# Designing a nanobody against 8-oxo-dGTP diphosphatase

The target is 8-oxo-dGTP diphosphatase from Alteromonadales.

Target sequence: MQQQTISIAIVRNHHEQFLISRRQAGQHLAGKWEFPGGKVENGETTENAMIRELKEEVGLTAIDYQLFDALDFQYDELHLSLHFYLVTTFAYDAVAQEGQVIKWVSGAELTEYDFPKANMSVIRRLL

Starting nanobody, numbered sequentially like the target: EVQLVESGGGVVQPGGSLRLSCVASRITIAYYEMAWYRQTPGNQRDWLATIYVFDDLSYADSVKGRFTVSRDNAKNTVYLQMNSLRPEDTALYYCRDEWNDYWGQGTLVTVSS

Predicted structure:
Amino acid sequence: MQQQTISIAIVRNHHEQFLISRRQAGQHLAGKWEFPGGKVENGETTENAMIRELKEEVGLTAIDYQLFDALDFQYDELHLSLHFYLVTTFAYDAVAQEGQVIKWVSGAELTEYDFPKANMSVIRRLL
Amino acid sequence: EVQLVESGGGVVQPGGSLRLSCVASRITIAYYEMAWYRQTPGNQRDWLATIYVFDDLSYADSVKGRFTVSRDNAKNTVYLQMNSLRPEDTALYYCRDEWNDYWGQGTLVTVSS
């Protein structure tokens, strides 16, 4: 009955580092670490949602990217779909545009950060 | 229009317990990261706990082991179970939809003897 799709950008730079972010509430960080991403809007493809959210959140324009993984979950009458794009070429420098904290971290460091469980399964496939 | 309505606040003695509820309308909470925050006068809102779409949980250090966030998707409700309450837990408690940045109006918790 109800469908929600989320597009997520896993951005990897030429130093093999990944862009991660975490919400900030006042002086303190909130929640777990995450990759840039957001809801796919009506009439929008998952690809275009990833591109839009990446630019809105961190100011990057994705150039080379591919769908890396997709996860589907069913909750009673609800269907949730997560689409993870690996972005390997992009324009501009990353700048936090929504008050979040952003970091570039190596693959080895990535496993030391607290991510939601779904993200961890994708992270293990990246490395 | 999304609405989040918190309830369950009240006056409780130190060491006591309360369960807060956040009933959502116009969104289905199963799709979203839902969080609890609190605020004392003159201060910014402090993050307390988040429940993620796959029931992963995250807590601020100040409440770990004392507070538990949960949800009932059938009732479209998020809960905050608060145990071992201390006077410093006195605050206005807010529910937040982290994806859409909607806030409730808050429910007051007062911990005093």

All structures and binding effects described here are predicted by computation, not measured.

## The binder's CDR1 and CDR2

How does F54L, in the binder's CDR2, affect the predicted favourability of binding? It goes up. The phenylalanine rests against the target's F73 and A118, while leucine keeps only F73. The contacts don't explain the gain, though a smaller, flexible hydrophobic group may fit more comfortably. F54L enters the working design.

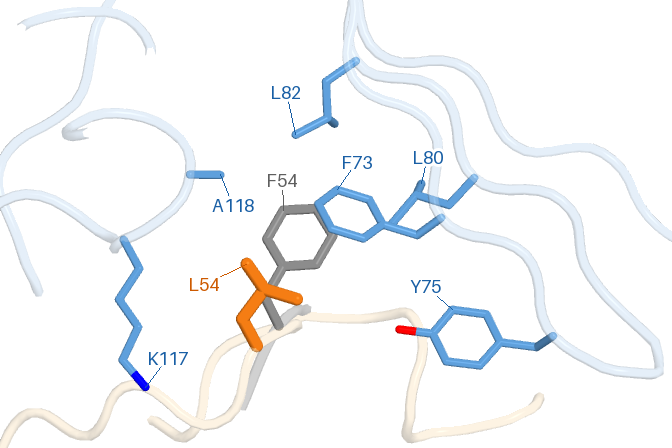
F54L near the target's F73, Y75 and A118, with the old side chain gray, the new one orange and target residues blue. Only one of the repeated predictions is pictured each time, with dashes for its possible hydrogen bonds; the text goes by what most predictions agree on, which may be fewer bonds.

Is predicted binding gained or reduced with A30P, in CDR1? Neither; it is about the same. Alanine grazes the target's Y75 and proline grazes its L78, while the binder's Y31 loses hold of L78. Neither side chain has much to grip, and alanine stays.

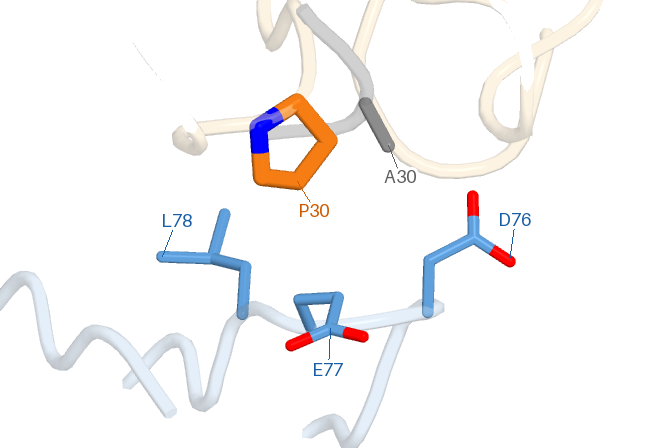
A30P near the target's D76, E77 and L78, with the old binder laid onto the new pose.

Does Y52E, in CDR2, reduce predicted binding? Yes, sharply. The tyrosine lies against the target's loop residue K32 and hydrogen-bonds to its backbone. With glutamate, no reliable pose emerges. A negative charge might seem a good partner for lysine, but it apparently cannot replace the ring.

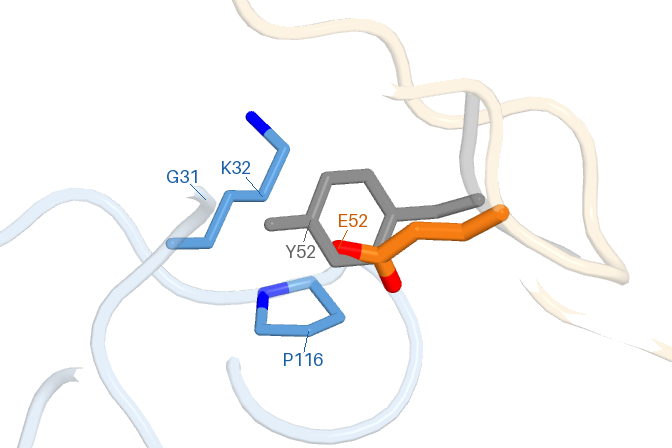
Y52E with the target's G31, K32 and P116.

What do L54I and L57V together, both in CDR2, do to the predicted favourability of binding? It goes down. Isoleucine keeps the target's F73, adds Y75 and A118, and forms a backbone hydrogen bond to Y75. Position 57 only brushes the target's K32 either way. The binder's D56 trades packing on K32 for a salt bridge, and its E98 picks up the target's R23. These richer contacts don't explain the loss, and neither substitution can be singled out.

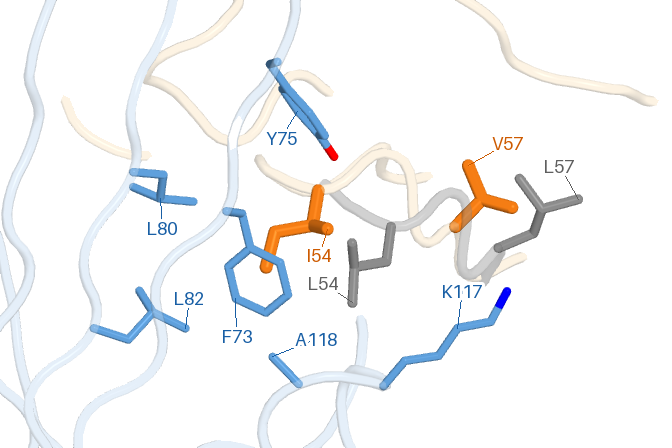
L54I and L57V, with the target's F73, Y75, L80 and A118.

Is binding expected to be gained or reduced with Y31L, in CDR1? Gained. Tyrosine leans on the target's L78. Leucine keeps that contact, reaches the target's strand residues Q2 and Q4, and makes a backbone hydrogen bond to Q4. The binder's T28 also bonds to Q2, and its L54 meets the target's Y75. The slimmer side chain probably lets CDR1 settle closer, and Y31L is carried forward.

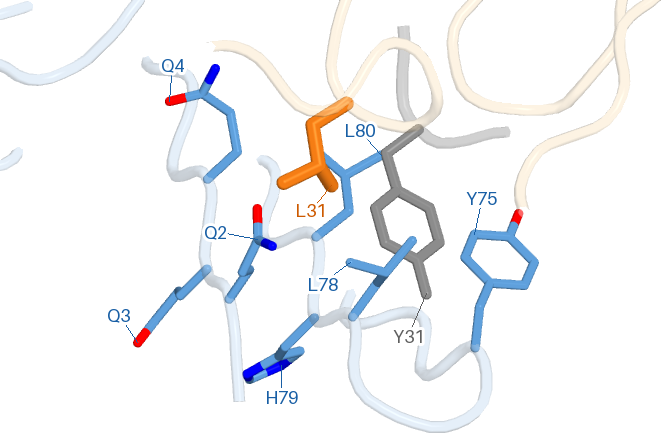
Y31L with the target's Q2, Q4 and L78.

Does L31Y, paired with E98N in CDR3, reduce predicted binding? Yes, it does. The restored tyrosine gives up the target's Q2 and Q4, keeping only L78. Asparagine still rests on the target's R23, but without glutamate's charge, and the binder's positive R96 now lies near that arginine. Undoing the previous round could account for the loss, so the share due to E98N is unknown.

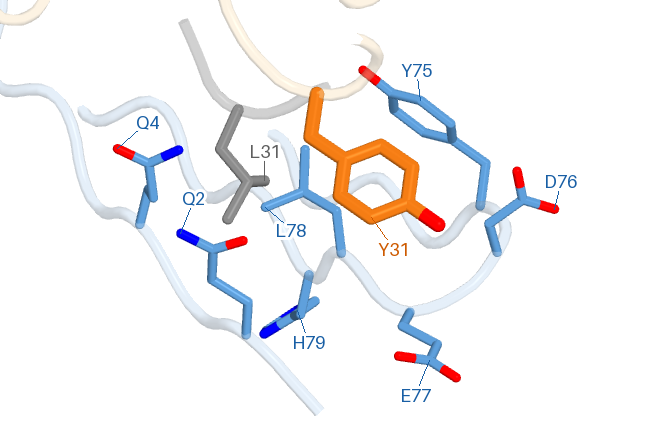
L31Y with the target's Q2, Q4 and L78.

## Around the target's R23 and K32

How does the computed favourability of binding respond to E33Y, in CDR1? It falls. The glutamate forms a salt bridge with the target's R23, although it also sits near the like-charged E34. Tyrosine removes both interactions and only skims the target's E34 and P116. The salt bridge seems to be worth more than the repulsion costs.

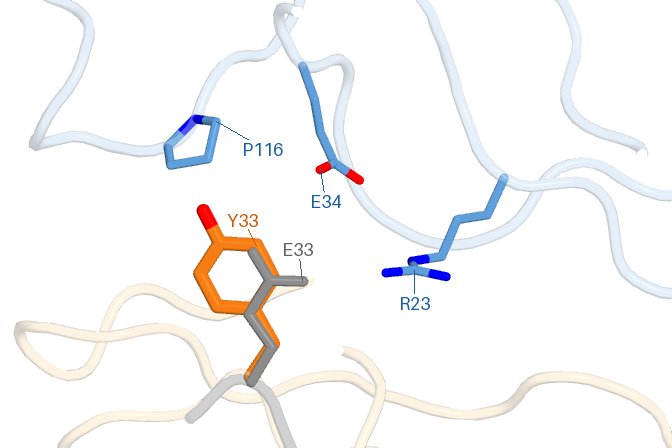
E33Y with the target's R23, E34 and P116.

Is predicted binding gained or reduced with Y52E, now that the working design carries L31? Greatly reduced. This time there is a pose, but glutamate hardly reaches the target's K32 and P116. The tyrosine's packing and its hydrogen bond to the K32 backbone are both gone.

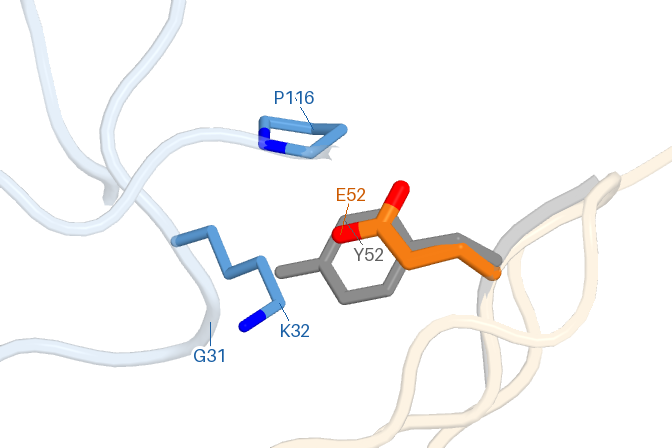
Y52E with the target's G31, K32 and P116.

Does Y52D together with L57I reduce predicted binding? Yes, by a wide margin, and no dependable pose is found. Aspartate is shorter still than glutamate, so it is unlikely to span the distance to the target's K32 backbone. The binder's L57 has only a glancing contact with K32 to lose, though this round cannot separate the two substitutions.

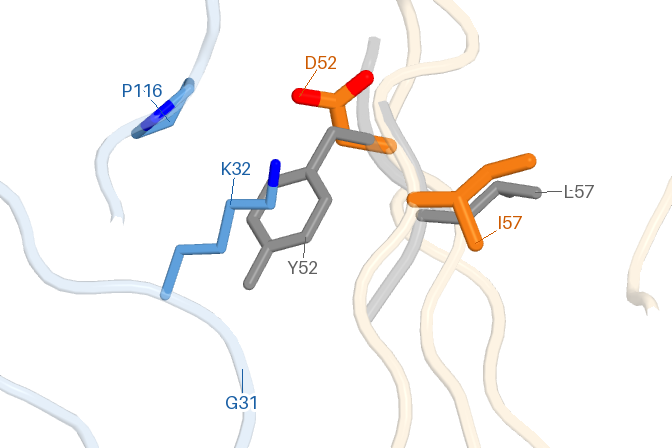
Y52D and L57I, with the target's G31, K32 and P116.

What happens to the predicted favourability of binding with Y52S and L57T? It drops steeply, again without a trustworthy pose. Serine retains a hydroxyl and is uncharged, but lacks the ring that holds tyrosine's hydroxyl out toward the target's K32. This hints that size and shape matter here, although L57T may contribute.

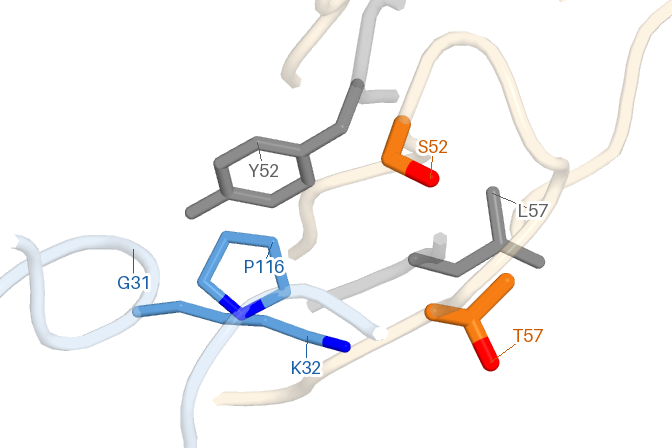
Y52S and L57T, with the target's G31, K32 and P116.

Is modelled binding gained or reduced with Y52D alone? Heavily reduced, and the binder cannot be placed with confidence. Y52D therefore needs no help from L57I to do this. Every replacement tried at 52 removes the aromatic ring, which suggests that tyrosine's fit against the target's K32 anchors the complex.

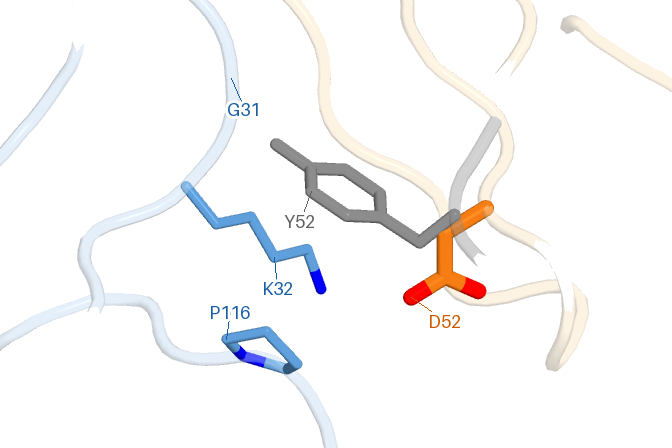
Y52D with the target's G31, K32 and P116.

## The target's strands and the neighbouring loop

Does L31M, in CDR1, reduce predicted binding? No, binding holds at about the same level. Like leucine, methionine touches the target's Q2, Q4 and L78 and preserves the backbone hydrogen bond to Q4. The binder's framework Q44 lets go of the target's G26 at little apparent cost. Either flexible hydrophobic side chain seems to serve, and leucine remains.

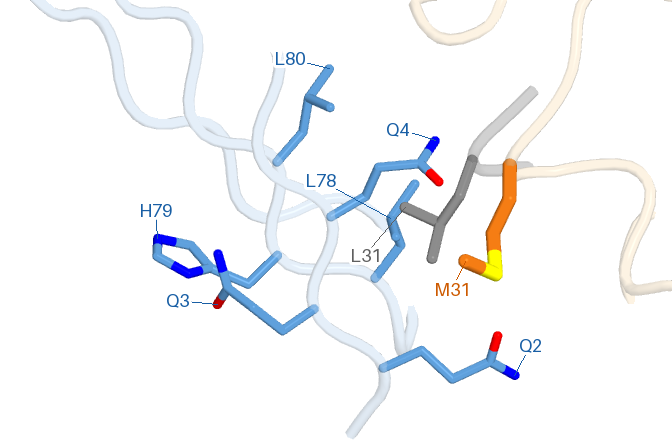
L31M with the target's Q2, Q4 and L78.

How is the predicted favourability of binding affected by L54N, in CDR2? It goes far down. In the working design, leucine nestles against the target's F73, Y75 and L80. Asparagine finds no lasting contact, the pose shifts, and the binder's L31, D56 and S58 each lose an interaction. Asparagine is close to leucine in size, so its polar amide is the likely mismatch for this hydrophobic patch.

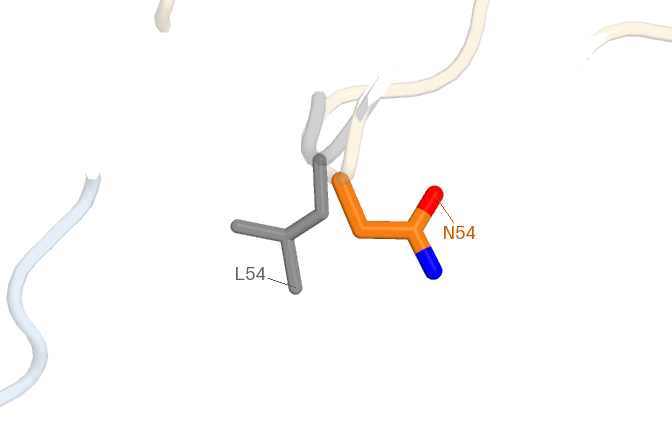
L54N, with the old binder laid onto the new pose and no target residue close enough to be drawn.

Is predicted binding gained or reduced with Y32I in CDR1 and S58I in CDR2? Gained. Position 32 makes only faint contacts, with the target's Q4 and K39 before and Q4 alone after. Position 58 lies on the target's G31 and K32 in both designs, and isoleucine may cover them more fully. Meanwhile the binder's L31 leaves Q4 for the target's F73 and Q74, and its A30 settles on the target's Y75. Neither substitution can claim the credit alone, and both join the working design.

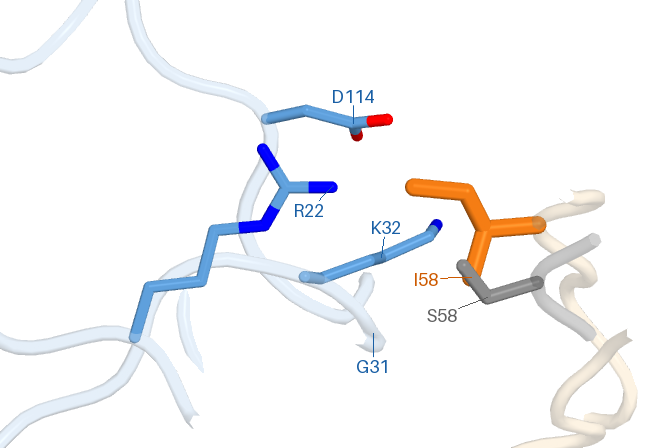
S58I with the target's R22, G31, K32 and D114.

Do T28Y and A30S, both in CDR1, reduce predicted binding? Yes, they do. Tyrosine keeps threonine's contact with the target's L78 and adds a backbone hydrogen bond to Q2, while serine stays on the target's Y75. The binder's I27 also reaches Q2. Nothing in these contacts accounts for the decline.

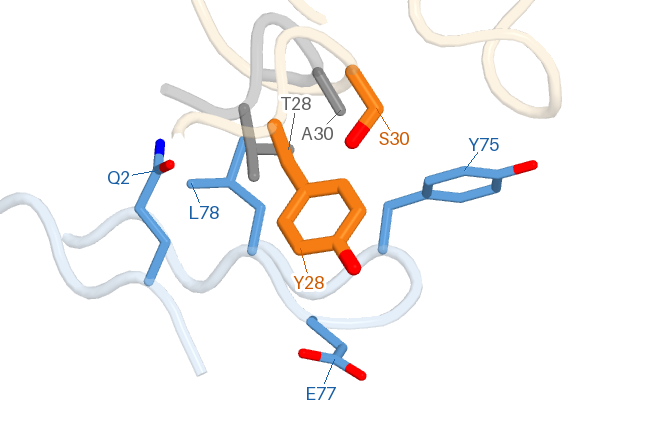
T28Y and A30S, with the target's Q2, Y75 and L78.

What does A30V by itself do to the computed favourability of binding? It lowers it. Valine sits on the target's Y75 just as alanine does, but the binder's L54 loses the target's A118. Proline was tolerated here in an earlier design, so size alone is a doubtful explanation. Perhaps valine's branching is awkward now that this position presses on Y75.

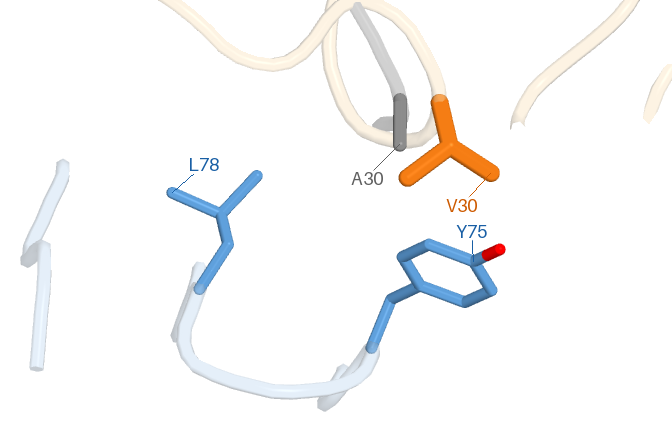
A30V with the target's Y75 and L78.

## The target's K117 and the face around L80

Is binding predicted to be gained or reduced with D56T, in CDR2? Severely reduced. The aspartate forms a salt bridge with the target's K32, rests on P116 and K117, and hydrogen-bonds to the backbone of K117, a helix residue. With threonine there is no credible pose. A neutral hydroxyl presumably cannot do the work of a carboxylate that ties two parts of the target together.

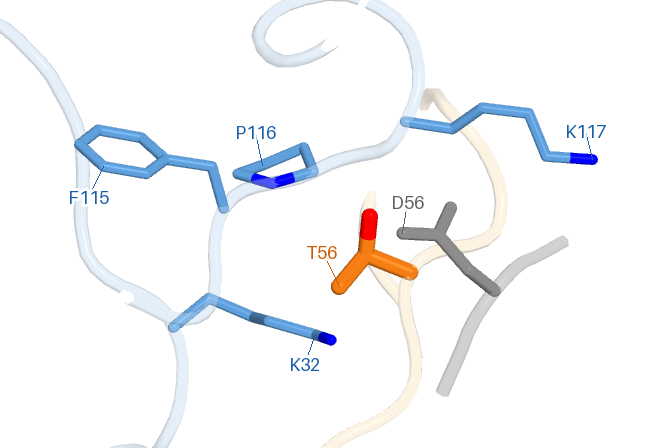
D56T with the target's K32, P116 and K117.

Does I32P in CDR1, combined with N100G in CDR3, reduce predicted binding? Yes. Proline gains the target's I6 and L80, where isoleucine only grazes Q4, but the neighbouring binder residue L31 loses the target's F73, Q74 and Y75. Glycine gives up asparagine's hydrogen bond to the target's K39. A reshaped CDR1, the missing bond or both could be responsible.

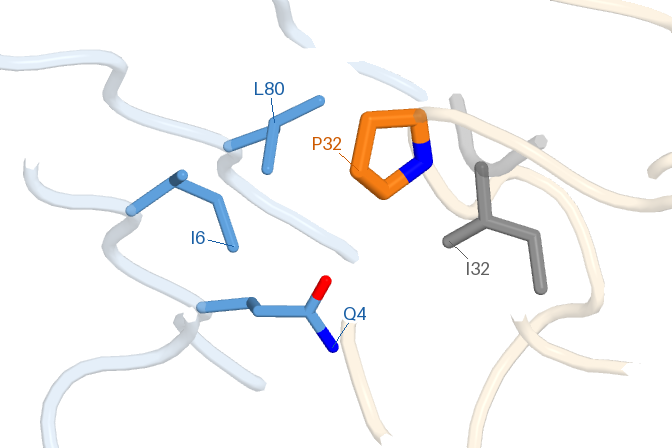
I32P with the target's Q4, I6 and L80.

How does L31V, in CDR1, affect the predicted favourability of binding? It goes down a long way. Leucine now spans the target's F73, Q74, Y75, L78 and L80, and valine falls short of F73 and Q74. The binder's V53, L54 and N73 each lose a contact too. Taken with the earlier rounds, this suggests that valine is too short and tyrosine too bulky, while leucine and methionine have suitable reach.

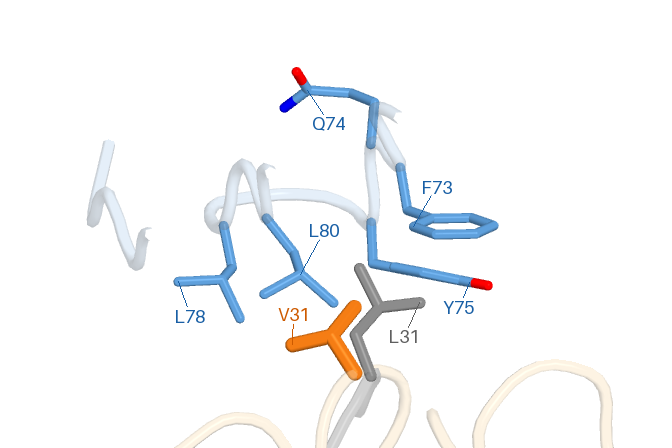
L31V with the target's F73, Q74, Y75, L78 and L80.

## What the target wants from a binder

The best design carries Y31L, Y32I, F54L and S58I. It is predicted to bind far better than the starting nanobody, with moderate confidence in the modelled interface.

Its sequence: EVQLVESGGGVVQPGGSLRLSCVASRITIALIEMAWYRQTPGNQRDWLATIYVLDDLIYADSVKGRFTVSRDNAKNTVYLQMNSLRPEDTALYYCRDEWNDYWGQGTLVTVSS

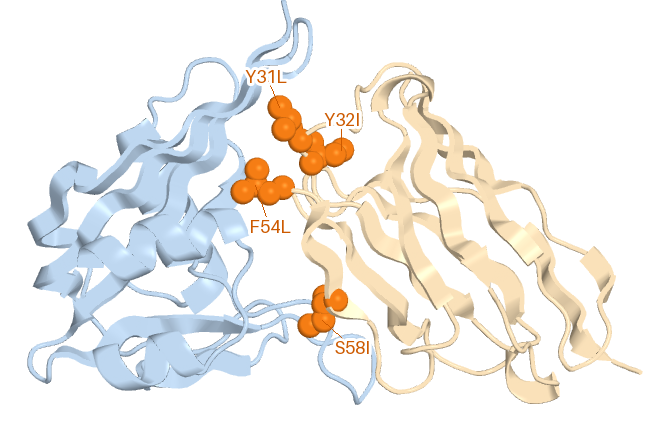
The final complex, with the target pale blue, the binder pale orange and the side chains that differ from the start as orange spheres.

On the target's hydrophobic face of F73, Y75, L78 and L80, the predictions favor medium-sized aliphatic side chains. That means leucine at binder positions 31 and 54, with methionine comparable at 31 in the design where it was tried. They disfavor tyrosine or valine at 31, polar asparagine at 54, and valine in place of alanine at 30.

Around the target's K32, P116 and K117, they favor keeping the binder's Y52 for its ring and hydrogen bond, and its D56 for its salt bridge and hydrogen bond. Every replacement tried at these positions brings a large predicted loss. They also favor the binder's acidic E33 opposite the target's R23, and isoleucines at binder positions 32 and 58, which are supported only as a pair. Extra contacts alone are a poor guide, since several designs add them and are still predicted to bind less well.